# Binder Design Against DNA Polymerase III Subunit Chi

The target is DNA polymerase III subunit chi from Pseudomonadota.

Target sequence: MKSEINFYQVDETIIKSLAPLLLKILDEKKKVLVFCADSMQIREFDSALWSYGRNKFIPHATIFDREFELERQPVLLTDKEENLNKADYLVFLREPSEAFVSSFKRVFYFYEQGKFSTKIKPTNSYRKENGKWVKLGY

Starting design: SEEELKEKISKVFDEIVEIAMKENGNQKIKDMILLMRDNLFDQDPAYPFGAAESLQKRLVAILKEEYGYSEETLEKIKAKFKEIFELIDAAQ

Modelled complex:
Amino acid sequence: MKSEINFYQVDETIIKSLAPLLLKILDEKKKVLVFCADSMQIREFDSALWSYGRNKFIPHATIFDREFELERQPVLLTDKEENLNKADYLVFLREPSEAFVSSFKRVFYFYEQGKFSTKIKPTNSYRKENGKWVKLGY
Amino acid sequence: SEEELKEKISKVFDEIVEIAMKENGNQKIKDMILLMRDNLFDQDPAYPFGAAESLQKRLVAILKEEYGYSEETLEKIKAKFKEIFELIDAAQ
């Protein structure tokens, strides 16, 4: 399976671009796995997603929610290479194996300027400029 | 039907509000709980069970950490969410 792999260079914090993407994906009735760098990033993003937007709700869980039925979660934050919520799409913030990436239909990588750090090759690349996403050449 | 499910869940949220307001009468708490109910209903429910689990986690955390709710009241609220989970599963 050939994955669509999208790179996004953010101009602010990653969460400010990730949260709107998650809302869009939920509108598509798709599940997302968010592959975080470590447990600290899981906890940081867990908290930030709950405080995102006054009137928006992004349902999500983490791998630390042991009592949850993880397979039924539309968004799952993890630091493990396991598709525990049977997600359609992957967001990676930690370097994944190529095999893991290829098991998802669409893949997203967010990074801050100067912090690009993956060997995965994109199919599309974008940079945020003056509040707008600009598709990068090639 | 979906309308019958929403009505049943809404009644459980009313009970959650009553339980919460007995310990702390702050109107902001009631408004928050009802906003969470509305958000659950407004999300296209491809994943209603997971969304409800997520809401329980968030509400319990806010009540405990921000408002200092007793464990007894938090357990009563969790029991009400169990009723919500059962309603969702029965409608599947």

Every structure and outcome below is computed: a structure prediction model's interface score, not a laboratory assay, decides how each design is judged.

## The Phe57 loop, the Lys29–Lys31 edge and Arg72

**Round 1.** Binding of the target by this binder after Asn39Pro + Glu53Asp + Asp89Glu is predicted to deteriorate greatly. In the starting design, the binder's Asn39 (helix 2) rests against the target's Phe57. Glu53 (helix 3) touches Phe68 and hydrogen-bonds to Gln73 and the backbone of Glu69, while Asp89 (helix 4) forms a salt bridge with Arg72. The model cannot place the mutant reliably, so no new contacts can be read. Proline's poor fit within helices may contribute, but the three mutations are not separated. The starting design is retained.

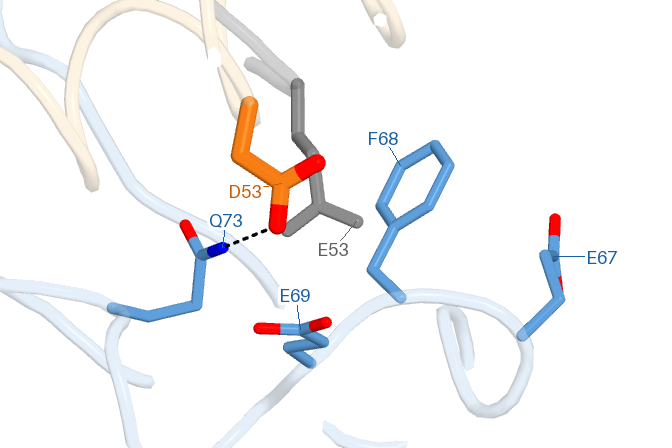
Close-up of Glu53Asp, with the old side chain in gray, the new one in orange and the target's Glu67, Phe68, Glu69 and Gln73 in blue. Here and below, any dashes link polar atoms that lie close in one sampled model; the text counts only contacts that most of the models share.

**Round 2.** It is Tyr47Phe that is being evaluated, and the resulting binder is predicted to be a tighter binder of the target than the starting design. Tyr47, in helix 3, lies against the target's Lys29, Lys30, Lys31 and Pro74 and hydrogen-bonds to the backbone of Lys29. Phe47 gives up that hydrogen bond, keeps the four neighbors and adds the target's Leu26. Losing the polar hydroxyl probably suits the greasy contact with leucine. The binder's Asn39 also gains a hydrogen bond to the backbone of the target's Asn55. Tyr47Phe is carried forward.

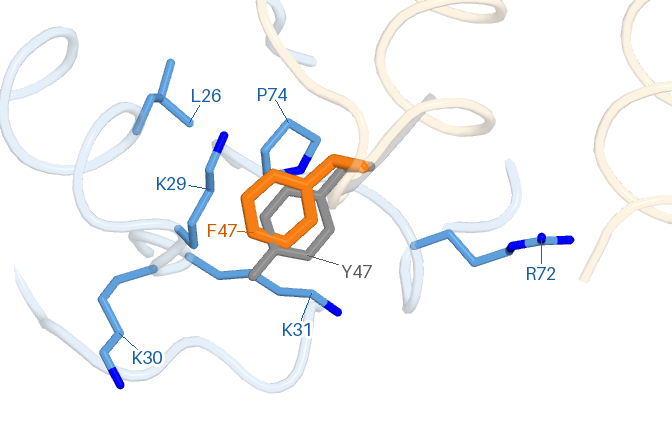
Close-up of Tyr47Phe with the target's Leu26, Lys29, Lys30, Lys31, Arg72 and Pro74.

**Round 3.** The sequence containing Phe49Val is predicted to bind the target more loosely than the best design so far. Phe49, in helix 3, touches the target's Glu69 and Arg72; Val49 reaches only Arg72. Nearby, the binder's Asp44 loses its salt bridge with Lys29, and Phe47 loses contact with Leu26 and Lys29. New contacts from Pro45 to Lys29 and from Ser54 to His60 do not appear to compensate. The smaller side chain probably covers less of the target. The mutation is not kept.

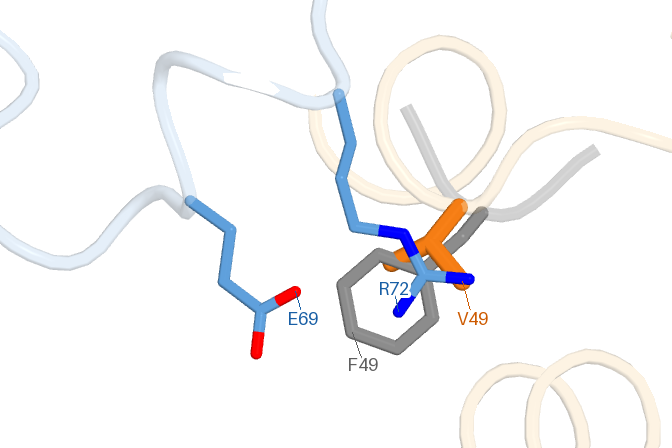
Close-up of Phe49Val with the target's Glu69 and Arg72.

## The Phe68–Gln73 segment

**Round 4.** Binding of the target by this binder after Ala46Lys + Phe49Val + Glu53Leu is predicted to deteriorate greatly. Lys46 stays against the target's Lys29, as Ala46 did, and Val49 again touches Arg72 but not Glu69. Leu53 still meets Phe68 but loses both hydrogen bonds, to Gln73 and to the backbone of Glu69. A nonpolar side chain cannot replace those bonds, a likely part of the cost, though the mutations are not separated. The best design so far is unchanged.

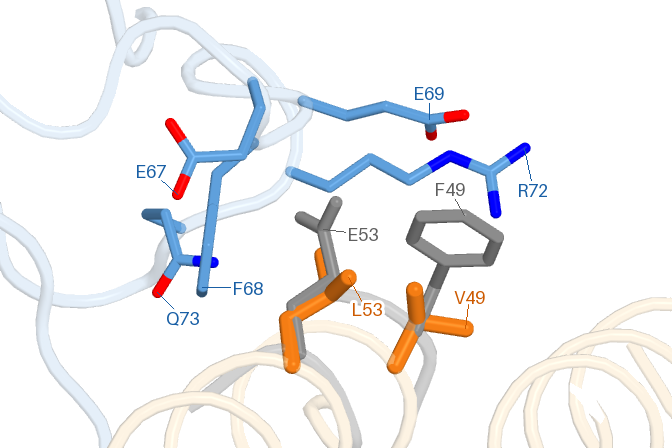
Close-up of Glu53Leu and Phe49Val with the target's Glu67, Phe68, Glu69, Arg72 and Gln73.

**Round 5.** It is Asp44Tyr + Gly50Ser + Glu53Ile that is being evaluated, and the resulting binder is predicted to be a much looser binder of the target than the best design so far. In the loop before helix 3, Tyr44 loses Asp44's contact and salt bridge with the target's Lys29. Ser50 gains a hydrogen bond to Gln73 and touches Pro74, whereas Ile53 keeps only Phe68. The lost polar and charged contacts plausibly outweigh the one gained, but the blame cannot be divided. None of the mutations is kept.

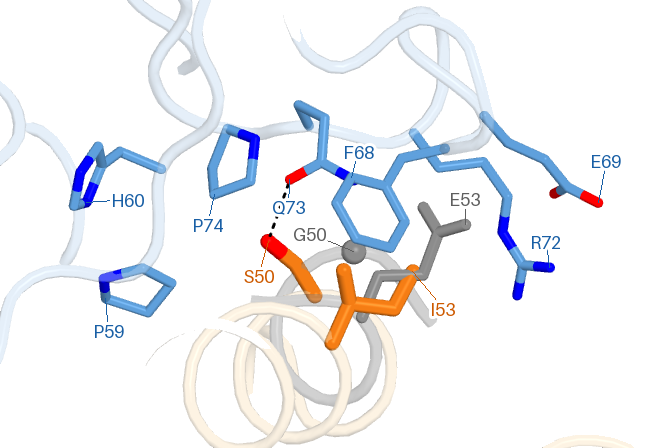
Close-up of Gly50Ser and Glu53Ile with the target's Pro59, His60, Phe68, Glu69, Arg72, Gln73 and Pro74.

**Round 6.** The sequence containing Leu35Gln + Gly50Ala + Ser54Arg is predicted to bind the target more loosely. Position 35, in helix 2, has little contact with the target before or after. Ala50 touches Gln73 and Pro74. Arg54 forms salt bridges with Asp46 and Asp65, but Ser54's hydrogen bond to the backbone of His60 disappears, as does the binder's Lys57 salt bridge with Asp46. The new arginine may compete with Lys57 for the same acid. The round does not isolate its effect, and the best design so far stands.

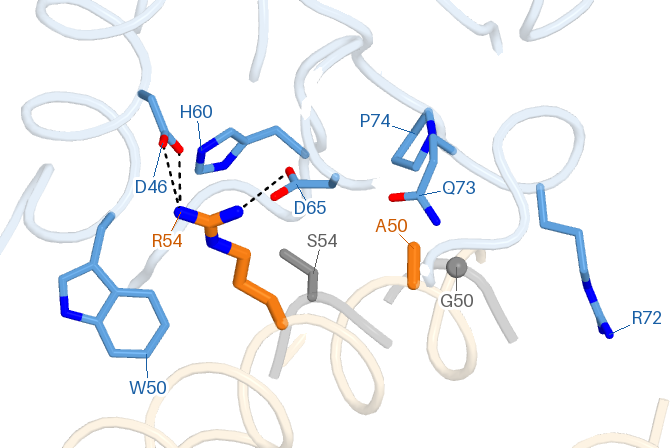
Close-up of Ser54Arg and Gly50Ala with the target's Asp46, Trp50, His60, Asp65, Arg72, Gln73 and Pro74.

**Round 7.** Binding of the target by this binder after Glu53Asp + Arg58Glu is predicted to deteriorate greatly. Before the change, Glu53 makes its two hydrogen bonds and Arg58, also in helix 3, lies against the target's Trp50. The mutant again has no reliably modelled placement, so its contacts explain nothing directly. Aspartate keeps the charge but is shorter than glutamate, which may leave it unable to do the same job. Neither mutation is carried forward.

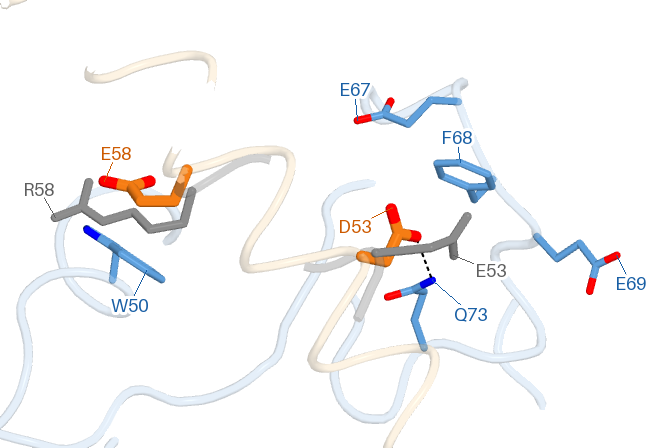
Close-up of Glu53Asp and Arg58Glu with the target's Trp50, Glu67, Phe68, Glu69 and Gln73.

**Round 8.** It is Phe49Glu + Glu53Tyr that is being evaluated, and the resulting binder is predicted to be a much looser binder of the target than the best design so far. Glu49 gains a salt bridge with the target's Arg72 but loses contact with Glu69. Tyr53 still touches Phe68, without either of Glu53's hydrogen bonds. The new charge pair evidently does not offset the other changes, among which the lost hydrogen bonds are a likely factor. The best design so far remains in place.

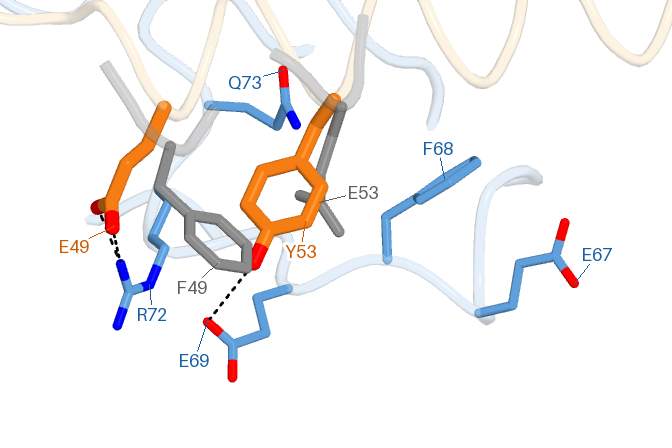
Close-up of Glu53Tyr and Phe49Glu with the target's Glu67, Phe68, Glu69, Arg72 and Gln73.

## Trp50 and the acidic pair Asp46 and Asp65

**Round 9.** The sequence containing Asn39Asp + Glu53Gln + Arg58Glu is predicted to bind the target with essentially unchanged tightness. Asp39 still touches Phe57 but loses the hydrogen bond to the backbone of Asn55. Gln53 preserves all of Glu53's contacts, including both hydrogen bonds, and Glu58 stays against Trp50 while adding a hydrogen bond to it. Glutamine is similar in size to glutamate and also polar, which probably explains the preserved contacts. With no gain, the mutations are not adopted.

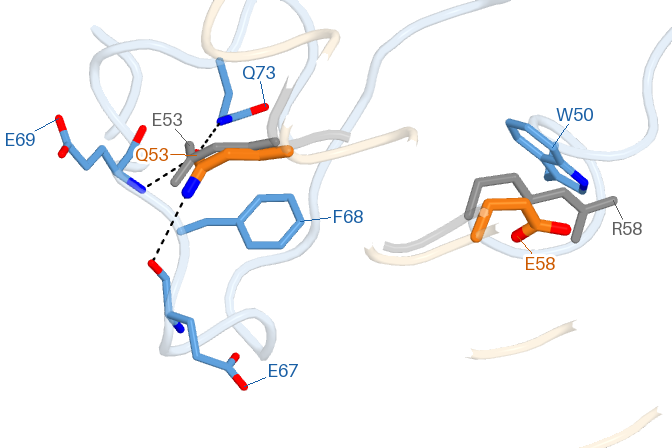
Close-up of Glu53Gln and Arg58Glu with the target's Trp50, Glu67, Phe68, Glu69 and Gln73.

**Round 10.** Binding of the target by this binder after Phe49Tyr + Lys57Met + Arg58Met is predicted to deteriorate greatly. Tyr49 keeps Phe49's contacts with Glu69 and Arg72. Lys57, in helix 3, forms salt bridges with the target's Asp46 and Asp65; Met57 has neither, touching Trp50 and Phe68 instead. Met58 stays against Trp50 and adds Phe57. Losing the positive charge opposite two acids is the likeliest cost, although the combination leaves this unproven. The mutations are dropped.

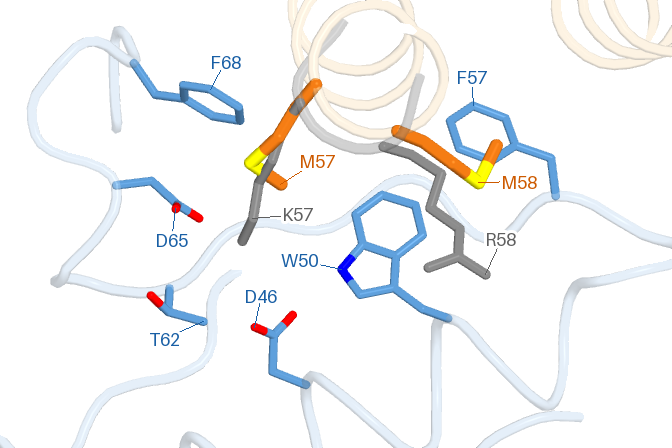
Close-up of Lys57Met and Arg58Met with the target's Asp46, Trp50, Phe57, Thr62, Asp65 and Phe68.

## Arg72 and its surroundings

**Round 11.** It is Pro48Ala + Phe49Val + Phe85Ala that is being evaluated, and the resulting binder is predicted to be a tighter binder of the target than the best design so far. Positions 48 (helix 3) and 85 (helix 4) have no lasting contact with the target before or after. Val49 again keeps Arg72 and loses Glu69. The binder's Ala51 gains Phe57, while hydrogen bonds from Asn39 to the backbone of Asn55 and from Gln92 to Arg72 disappear. These contacts do not explain the gain, especially since Phe49Val alone fares worse in round 3. All three mutations are carried forward together.

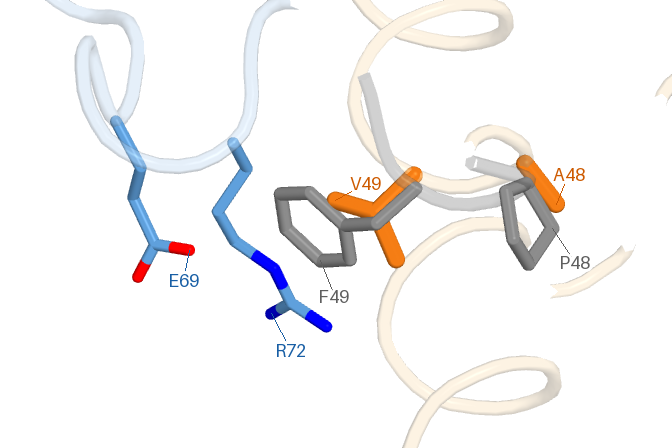
Close-up of Phe49Val and Pro48Ala with the target's Glu69 and Arg72.

**Round 12.** The sequence containing Glu53Val is predicted to bind the target more loosely. This single mutation isolates position 53: Val53 keeps Phe68 but loses the hydrogen bonds to Gln73 and the backbone of Glu69. The backbone of the binder's Gly50 gains a hydrogen bond to Gln73, apparently not enough to compensate. Valine's lack of a polar group is the likely reason. Glu53 stays.

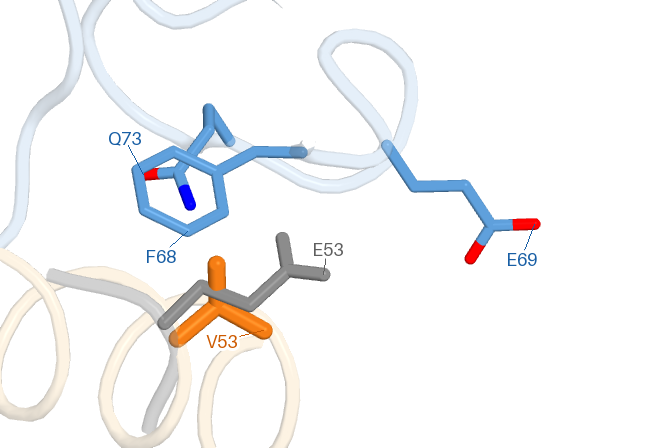
Close-up of Glu53Val with the target's Phe68, Glu69 and Gln73.

**Round 13.** Binding of the target by this binder after Phe47Asn + Arg58Glu is predicted to deteriorate greatly. Phe47 touches Leu26, Lys29, Lys30, Lys31 and Pro74; Asn47 retains only Pro74. Glu58 keeps Trp50 and adds a hydrogen bond to it, while the binder's Asp44 loses its salt bridge with Lys29. The loss of a large aromatic side chain at position 47 is the likelier cause, since Arg58Glu is tolerated within round 9's combination. Both mutations are rejected.

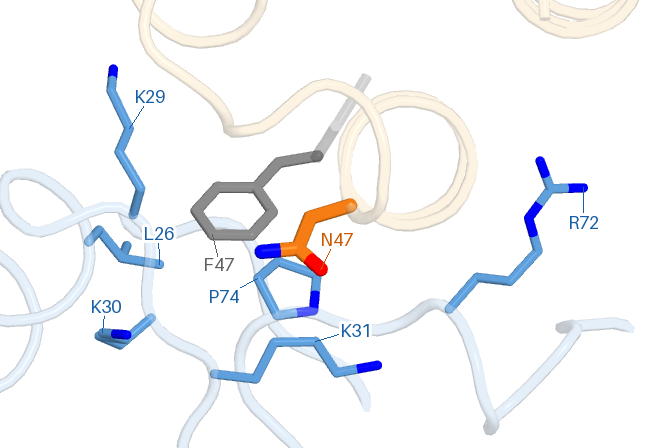
Close-up of Phe47Asn with the target's Leu26, Lys29, Lys30, Lys31, Arg72 and Pro74.

**Round 14.** It is Val49Asp that is being evaluated, and the resulting binder is predicted to be a much looser binder of the target than the best design so far. Asp49 still touches Arg72 and even gains a salt bridge with it. Elsewhere, the binder's Gln43 and Ala51 lose Phe57, and Ser54 loses its hydrogen bond to the backbone of His60. A charged side chain may cost more here than its new pairing returns. Val49 is retained.

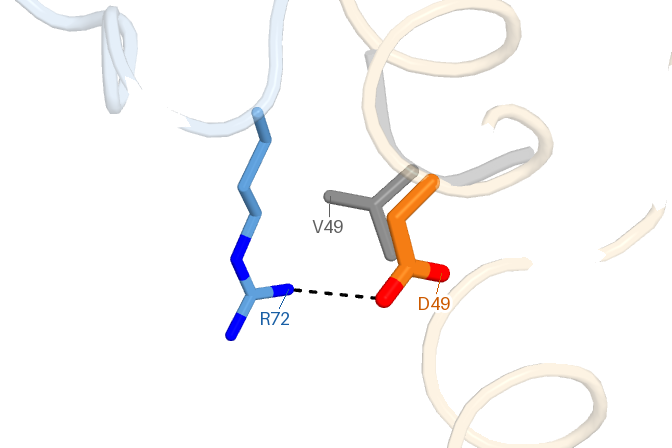
Close-up of Val49Asp with the target's Arg72.

**Round 15.** The sequence containing Gln43Asn + Lys57Tyr + Arg58Phe is predicted to bind the target much more loosely. In the loop, Asn43 loses Phe57 and nearly all contact with Pro59. Tyr57 keeps Phe68 but loses both salt bridges, to Asp46 and Asp65. Phe58 keeps Trp50 and adds Phe57. As in round 10, the missing positive charge at position 57 is a plausible cause, again not isolated. The best design so far is unchanged.

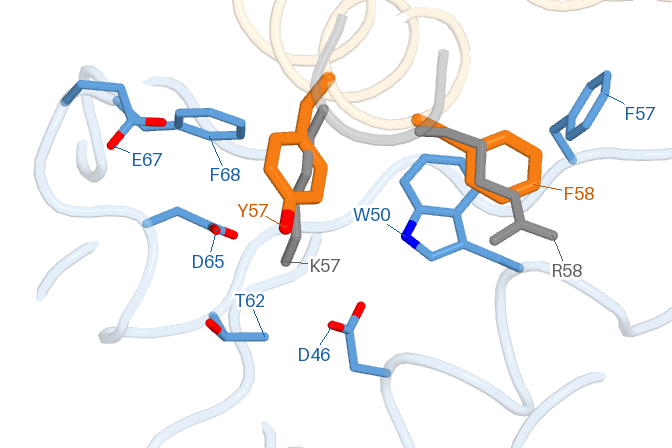
Close-up of Lys57Tyr and Arg58Phe with the target's Asp46, Trp50, Phe57, Thr62, Asp65, Glu67 and Phe68.

**Round 16.** Binding of the target by this binder after Ala46Lys + Asp89Arg is predicted to improve. Lys46, at the start of helix 3, gains a hydrogen bond to the backbone of the target's Lys29. Arg89 exchanges Asp89's salt bridge with Arg72 for one with Glu69, though it sits near the like-charged Arg72. The binder's Gln56 and Gln92 gain hydrogen bonds to Glu67 and Arg72, while Gln43 loses Pro59. The added polar contacts probably outweigh the charge repulsion, but the two mutations are not separated. Both are carried forward.

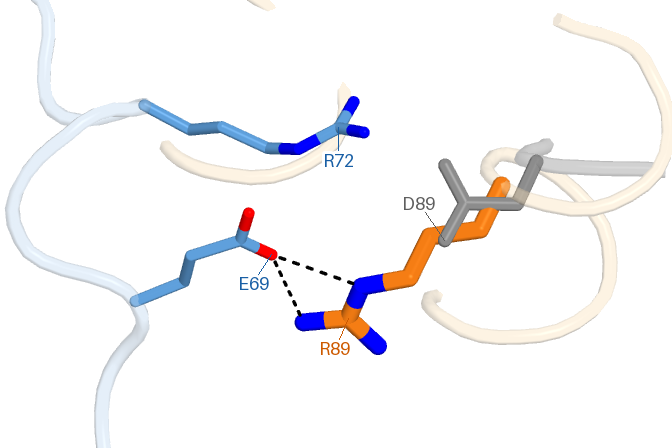
Close-up of Asp89Arg with the target's Glu69 and Arg72.

## The final design

The overall best is the design from round 16, predicted to bind far more tightly than the starting design. It combines Ala46Lys, Tyr47Phe, Pro48Ala, Phe49Val, Phe85Ala and Asp89Arg.

Final sequence: SEEELKEKISKVFDEIVEIAMKENGNQKIKDMILLMRDNLFDQDPKFAVGAAESLQKRLVAILKEEYGYSEETLEKIKAKFKEIAELIRAAQ

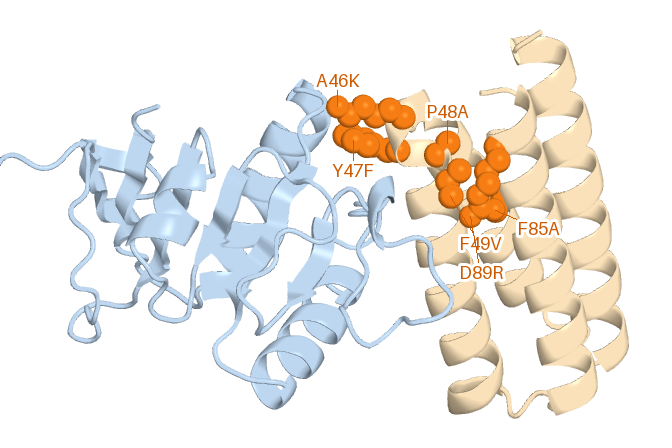
The whole final complex, with the target in pale blue, the binder in pale orange and the side chains that differ from the start as orange spheres.

## What this target wants from a binder

The predictions favor a binder whose helix 3 carries most of the interface. Position 47 wants a large aromatic side chain against Leu26, the Lys29–Lys31 edge and Pro74: phenylalanine is favored over tyrosine, and asparagine appears only in a much weaker pair. Position 53 wants a polar side chain of glutamate's length, able to hydrogen-bond to Gln73 and the backbone of Glu69. Glutamine is tolerated in combination, valine alone is worse, and aspartate, leucine, isoleucine and tyrosine appear only in much weaker combinations.

Position 57 appears to want lysine's positive charge facing Asp46 and Asp65, though methionine and tyrosine are tested only alongside other changes. Position 58 lies against Trp50 and is less clear-cut: glutamate is tolerated in one combination. Position 49 should avoid acids, even though they can pair with Arg72. Valine there depends on context, being worse alone but part of an improved combination. Serine at position 54 serves the backbone of His60, and the one combination replacing it with arginine is weaker.

At the edges, Asp44 pairs with Lys29, while Asn39, Gln43, Ala51 and Leu55 line Phe57. Lys46 and Arg89 are favored as a pair, with their separate contributions unknown. The broader caution is that a new salt bridge or hydrogen bond does not guarantee a better prediction if established contacts are lost.